# Designing a minibinder for a PWWP domain-containing protein

Our target is a PWWP domain-containing protein from Pancrustacea.

Target sequence: MTEGYKLGDLVWAKMKGFSPWPGRVSIPTPELKHPKKGMSVQCIYFFGTNNYAWIEEHNIKPYQEHKEQLIKSSKSAAFKEACNQIEDYIVHPEVR

Starting binder: NEEEMRAEEEEARRALVEFADYLEERGLERQVERLRRRFRRLLRAARRAGSLRAFVRFFAAIFQLHIQIENEILQ

Predicted complex (target, then binder):
Amino acid sequence: MTEGYKLGDLVWAKMKGFSPWPGRVSIPTPELKHPKKGMSVQCIYFFGTNNYAWIEEHNIKPYQEHKEQLIKSSKSAAFKEACNQIEDYIVHPEVR
Amino acid sequence: NEEEMRAEEEEARRALVEFADYLEERGLERQVERLRRRFRRLLRAARRAGSLRAFVRFFAAIFQLHIQIENEILQ
Repeated sequence: MTEGYKLGDLVWAKMKGFSPWPGRVSIPTPELKHPKKGMSVQCIYFFGTNNYAWIEEHNIKPYQEHKEQLIKSSKSAAFKEACNQIEDYIVHPEVR
Repeated sequence: NEEEMRAEEEEARRALVEFADYLEERGLERQVERLRRRFRRLLRAARRAGSLRAFVRFFAAIFQLHIQIENEILQ
């Protein structure tokens, strides 16, 4: 994988216990303290759950490249809603 | 709809078990107790409401709880 996720990149992000989850690379909120220096993390906004977390880069995958496999990762309504939100975002990206 | 609500609970419980194991391995017993207590309380509220929407909100609340605890650990 070439380095460098950019602000706004669409991704799948893995948290312990959850299926890989659709999100986007984002600027952290002030309340979200950065983990210790030297960690390779990105701030991820999670669709559906509408929250932010620091995710290590090795737990992040590009959205479109992995969509066919990962969009079927969970039968949860919350997961399906998150997938609907990112797909809608792709078609109707937020503007100011 | 009952099948979907069961799926929400099952997914959240699986996540609880994995995260609780992680916390136990690190000796974080207070966080394990907090996690289980909050999970139980949120699940009861979702069951009382009895709708798929309530279970989706329950799942999102569990998702946020895991983020909060993880963030506190990384400090």

Every structure and binding effect here is a computed prediction, not a measurement, and may be mistaken.

## 1. Leu52 and Phe63

Compared with the starting binder, our first parent, the mutant carrying Leu52 to Ser and Phe63 to Leu shows a large loss of predicted affinity. Both positions sit on the binder's third helix. Serine gives up Leu52's contact with target Ala77. Phe63 nestles among target Met15, Phe18, Trp21, Phe46, Thr49 and Asn51, and leucine no longer reaches Trp21 or Phe46. New salt bridges from the first helix apparently cannot compensate, so we keep the parent.

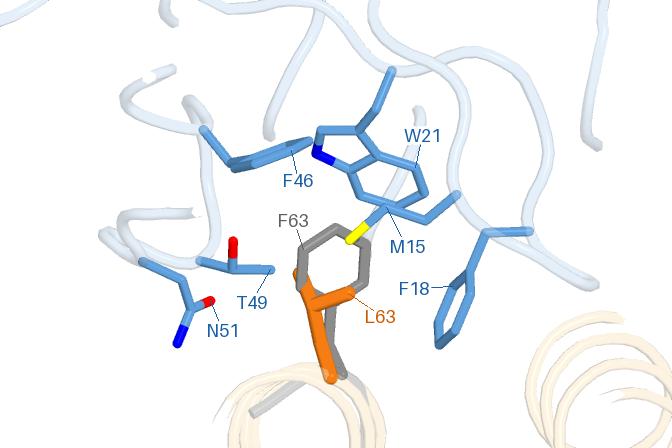
Phe63 to Leu among target Met15, Phe18, Trp21 and Phe46, with the old side chain gray, the new one orange and the target's residues blue. The close-ups each come from a single predicted structure, whose polar contacts are dashed; only those that persist from model to model count as bonds in the text.

## 2. Ala15

If we test Ala15 to Gly, it should come out ahead of the parent. On the first helix, alanine rests against target Gly17 and Phe18, while glycine only grazes Gly17. Removing the methyl group may ease a tight fit, though the contacts alone don't explain the gain. This mutant becomes the parent.

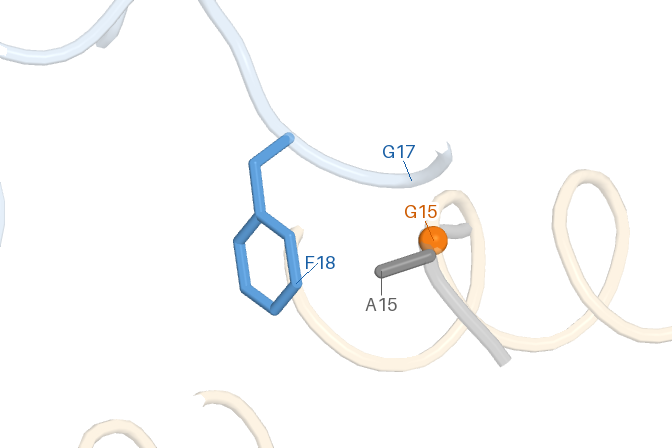
Ala15 to Gly beside target Gly17 and Phe18.

## 3. Gln64 and Gln75

Gln64 to Asn with Gln75 to Tyr leaves us a weaker predicted binder. On the third helix, the shorter asparagine loses glutamine's hydrogen bond to target Asn51, and binder Ile67 slips off that residue too. At the binder's tip, tyrosine adds hydrogen bonds to the backbone of target Lys33 and His34. Perhaps the losses outweigh these additions, but we can't separate the replacements. Neither stays.

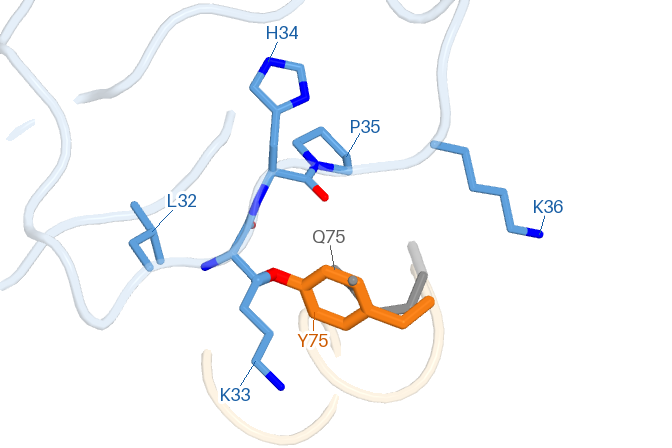
Gln75 to Tyr near target Lys33, His34 and Pro35.

## 4. Glu11, Glu18, Ala60 and Ile67

Should the binder carry Glu11 to Lys, Glu18 to Asp, Ala60 to Arg and Ile67 to Val, its predicted affinity falls sharply. On the first helix, Lys11 loses a hydrogen bond to target Ser74, and Asp18 loses both a salt bridge to target Lys14 and a bond to the Gly17 backbone. On the third, Arg60 reaches the backbone of target Gly48, while Val67 lets go of target Phe46 and Asn51. The added positive charge may also suit this lysine-rich surface poorly. We discard all four.

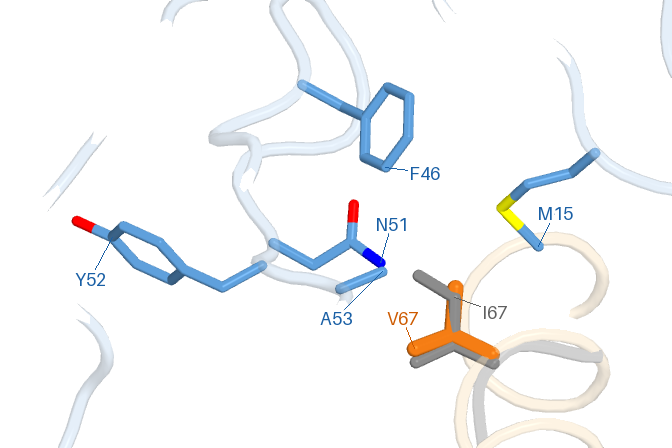
Ile67 to Val near target Met15, Phe46, Asn51 and Ala53.

## 5. Asn71

Asn71 to Gln against the parent is a predicted tie. Late in the third helix, asparagine just brushes target Leu32, Lys33 and Trp54. The longer glutamine settles against Leu32, which seems too little to matter here. The parent stands.

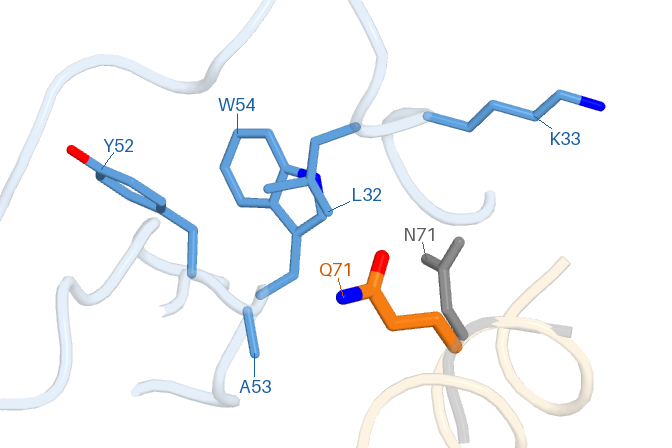
Asn71 to Gln near target Leu32, Lys33 and Trp54.

## 6. Ala7 and Leu74

Relative to the parent, Ala7 to Ile with Leu74 to Lys shows a gain in predicted affinity. On the first helix, isoleucine reaches target Lys75, where alanine has no lasting contact. At the end of the third, lysine keeps leucine's contacts with target Pro35 and Met39 and the backbone bond to Lys36, then adds a hydrogen bond to the Trp54 backbone. Either replacement could be responsible, and we carry both forward.

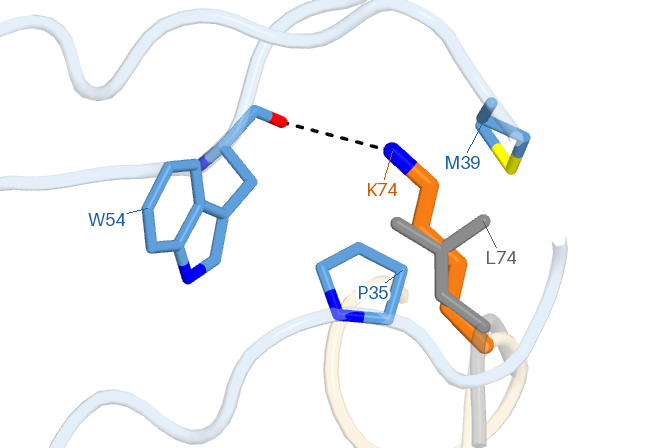
Leu74 to Lys beside target Pro35, Met39 and Trp54.

## 7. Phe63

Tested alone, Phe63 to Leu should finish far behind the parent. Leucine still touches target Met15, Phe18 and Thr49, but loses Trp21, Phe46 and Asn51. Now we can assign the effect to one replacement. PWWP domains typically hold methylated lysine in an aromatic cage, and a broad, flat ring probably fills this aromatic pocket better than a branched chain. Phenylalanine stays.

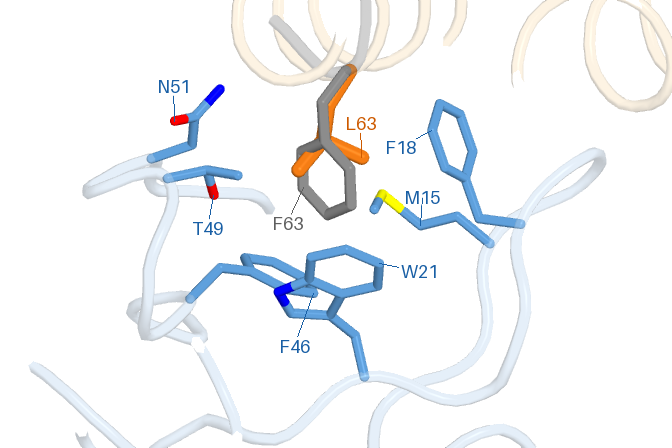
Phe63 to Leu facing target Met15, Phe18, Trp21 and Phe46.

## 8. Gln64

Gln64 to Arg leaves an equally good binder, by prediction. Arginine trades the hydrogen bond to target Asn51 for one to the Thr49 backbone, while still leaning on Asn51. Binder Ile67 loses its own Asn51 contact. The exchange looks even, and we keep glutamine.

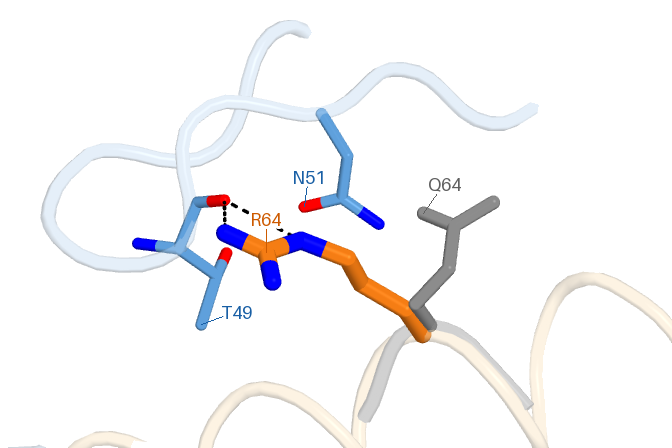
Gln64 to Arg beside target Thr49 and Asn51.

## 9. Glu8

With Glu8 to Leu, affinity is expected to hold steady. This first-helix glutamate hydrogen-bonds to target Ser76 and the backbone of Ala77 and Ala78. Leucine cannot, but it lies against Ser76 and Ala78, and binder Ile7 gains Ser76, while binder Leu52 and Val56 lose their contacts with the alanines. Nonpolar contact may be standing in for hydrogen bonds. The parent is unchanged.

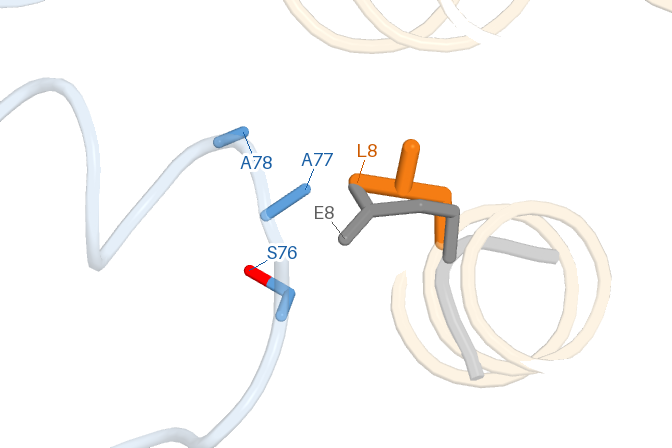
Glu8 to Leu beside target Ser76, Ala77 and Ala78.

## 10. Lys74

Lys74 to Met versus the parent comes out as a computed draw. Methionine keeps target Pro35 and Met39 and lies against Trp54, but the hydrogen bonds to the Trp54 and Lys36 backbones go. So the positive charge appears dispensable. We stay with the parent.

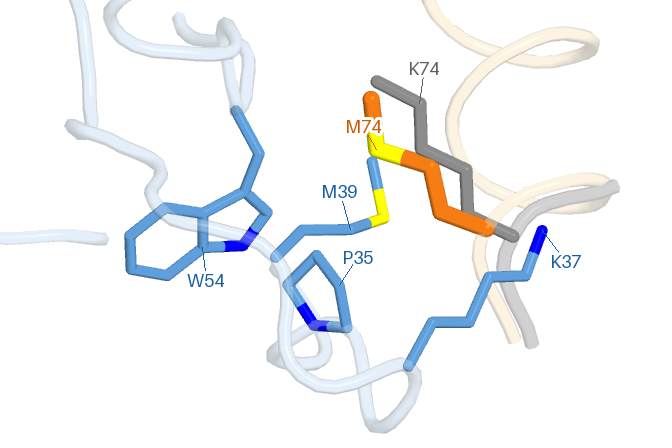
Lys74 to Met among target Pro35, Met39 and Trp54.

## 11. Ile62

The mutant carrying Ile62 to Val shows no change in predicted affinity. Both side chains merely skim target Phe18 from the third helix, so the missing carbon probably does little at the interface. We keep isoleucine.

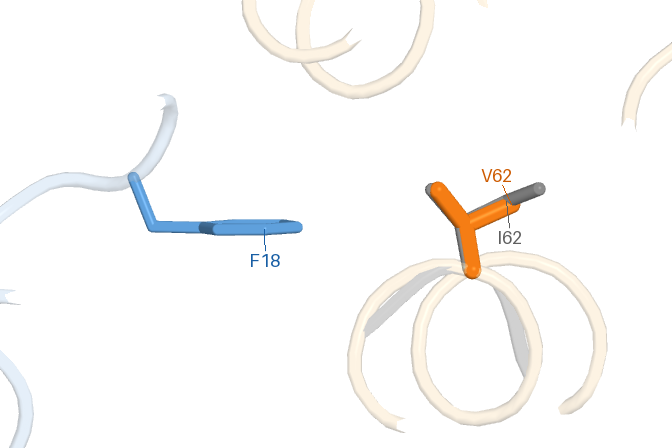
Ile62 to Val near target Phe18.

## 12. Gln64 and Lys74

If we combine Gln64 to Arg and Lys74 to Met, the mutant should run level with the parent. Arginine again bonds to the backbone of target Thr49. Methionine meets target Pro35, Met39 and Trp54, this time keeping the backbone bond to Lys36. These individually neutral replacements stay neutral together, and we adopt neither.

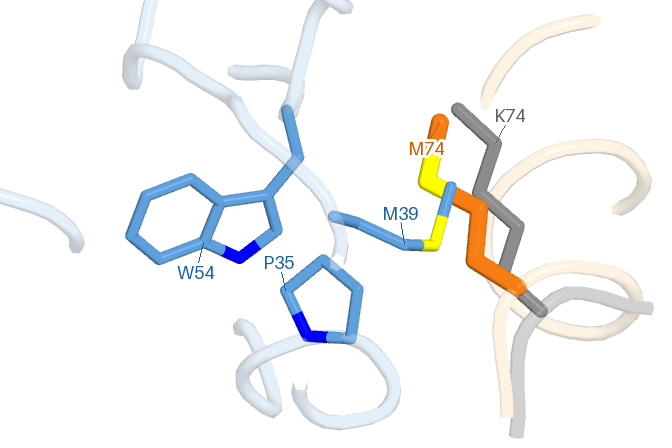
Lys74 to Met beside target Pro35, Met39 and Trp54.

## 13. Leu52, Phe63, Glu70 and Lys74

Leu52 to Val, Phe63 to Tyr, Glu70 to Lys and Lys74 to Pro together make a weaker binder in the model. Val52 loses target Ala77. Tyr63 keeps the aromatic contacts but loses target Asn51. Reversing the charge at position 70, on the third helix, breaks a salt bridge to target Lys16, leaving a contact with Met15. Pro74, which has no backbone hydrogen to donate, loses all steady contact. With so many suspects we can't convict tyrosine, or any other. The parent remains.

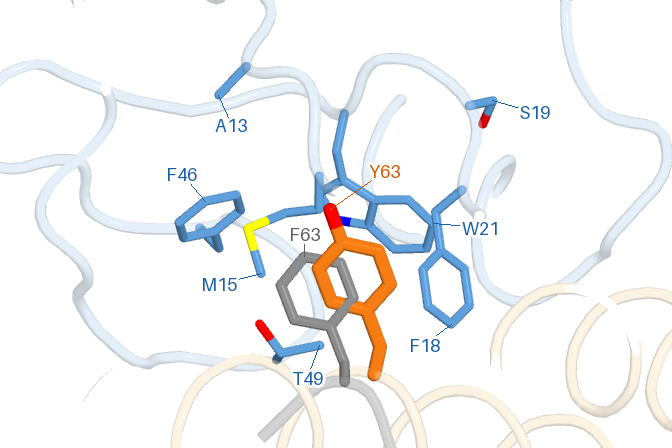
Phe63 to Tyr among target Met15, Phe18, Trp21 and Phe46.

## 14. Glu8

Should the binder carry Glu8 to Gln, its predicted affinity stays about the same. Glutamine preserves the bonds to the backbone of target Ala77 and Ala78. It releases target Ser76, which binder Glu11 and Ile7 pick up. As with leucine, the negative charge seems optional. We retain glutamate.

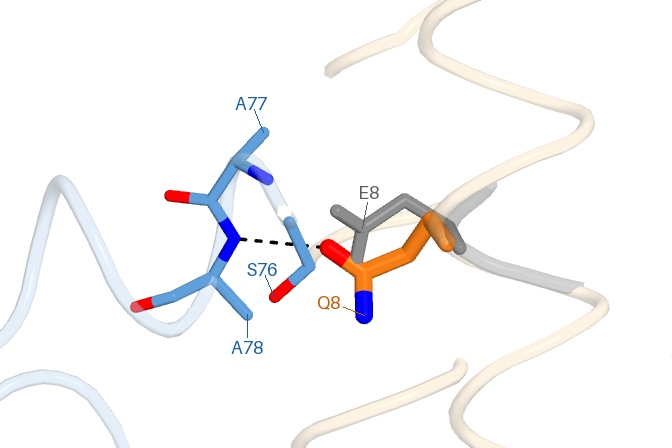
Glu8 to Gln beside target Ser76, Ala77 and Ala78.

## 15. Leu28 and Gln64

Set Leu28 to His and Gln64 to Arg against the parent, and the prediction favors neither side. Position 28 lies in a binder loop, where neither residue steadily touches the target. Arginine repeats its swap of hydrogen-bond partners, from target Asn51 to Thr49, which fits its earlier neutrality. We leave both behind.

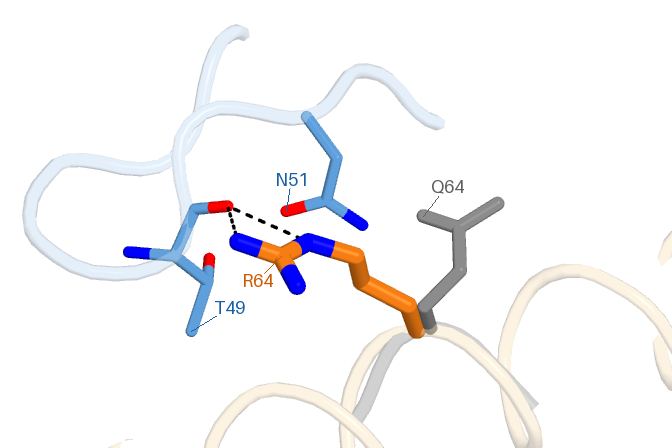
Gln64 to Arg next to target Thr49 and Asn51.

## 16. Ala60, Ile67, Asn71 and Lys74

Compared with the parent, the mutant with Ala60 to Ile, Ile67 to Ala, Asn71 to Gln and Lys74 to Met gains predicted affinity. Ile60 offers a larger side chain to target Thr49. Ala67 keeps only target Met15, giving up Phe46, Asn51 and Ala53. Gln71 now lies against target Leu32, Ala53 and Trp54 and bonds to the Trp54 backbone, while Met74 trades lysine's bond there for nonpolar contact with Trp54.

Remember that Gln71 and Met74 each tie when tried alone. Perhaps shrinking position 67 lets glutamine, one helical turn away, move in, but no mutant isolates that. All four enter the new parent.

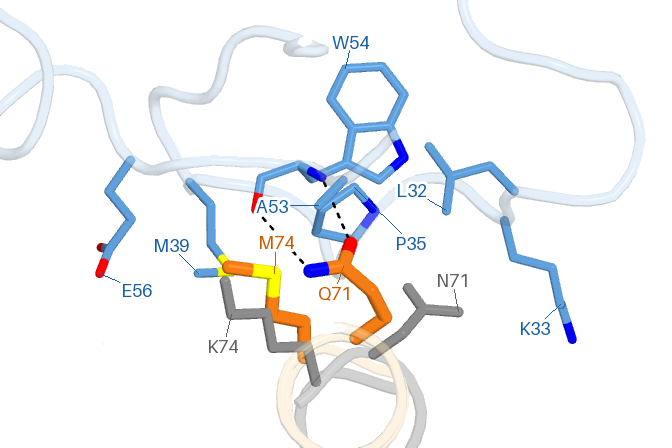
Lys74 to Met and Asn71 to Gln near target Leu32, Pro35, Met39, Ala53 and Trp54.

## 17. Glu8, Glu18, Leu52 and Glu70

If we try Glu8 to Arg, Glu18 to Asp, Leu52 to Ile and Glu70 to Asp, the mutant should land far behind the parent. Arg8 loses the hydrogen bonds to target Ser76 and Ala77, and binder Ile7 and Glu11 lose contacts with target Lys75 and Ser74. Asp70, apparently too short, drops the salt bridge to target Lys16. Asp18 still holds target Gly17, and Ile52 loses only a faint touch on Ala77. Positions 8 and 70 are plausible culprits, though unproven. We keep the parent.

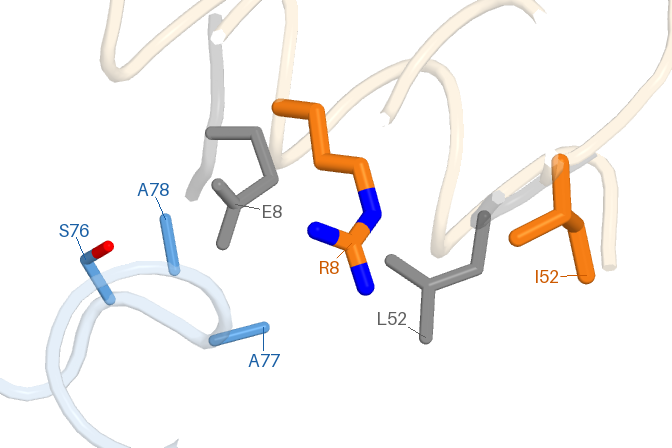
Glu8 to Arg and Leu52 to Ile near target Ser76, Ala77 and Ala78.

## What this target wants

Our best design is mutant 16, predicted to bind far better than the start, with a confidently modelled interface. It carries Ala7 to Ile, Ala15 to Gly, Ala60 to Ile, Ile67 to Ala, Asn71 to Gln and Leu74 to Met.

Final binder: NEEEMRIEEEEARRGLVEFADYLEERGLERQVERLRRRFRRLLRAARRAGSLRAFVRFFIAIFQLHAQIEQEIMQ

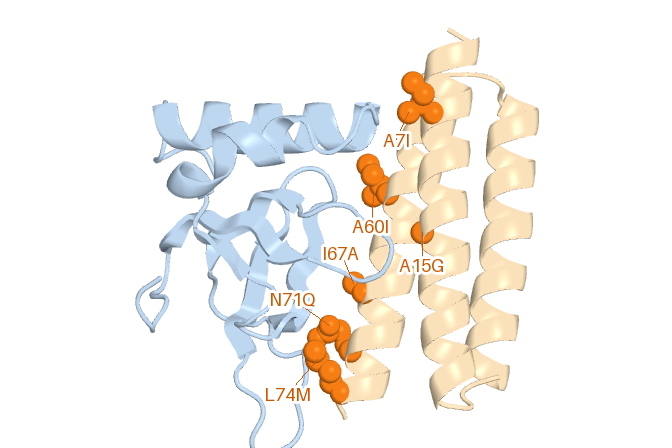
The final complex, with the target pale blue, the binder pale orange and side chains that differ from the start as orange spheres.

The predictions favor, above all, an aromatic ring at binder position 63, set among target Met15, Phe18, Trp21 and Phe46, with binder Phe59 alongside. They prefer glycine to alanine at 15, opposite target Gly17.

Toward the binder's end, they favor a long side chain at 74 against target Pro35 and Met39, with methionine and lysine serving equally. Gln71 reaching target Trp54, a small Ala67 and Ile60 over target Thr49 are supported as a package with Met74. Ile7 against target Lys75 likewise earns its place only in company.

The polar contacts come from binder Glu11 to target Ser74, Glu18 to Gly17, Glu70 to Lys16 and Gln64 to Thr49. Position 64 also accepts arginine, and position 8 accepts glutamate, glutamine or leucine.

The clearest thing to avoid is leucine at 63. Be wary, too, of reversing the charge at 8, 11 or 70, of shortening the polar side chains at 18, 64 or 70, and of proline at 74, although these appear only in combinations predicted to weaken binding.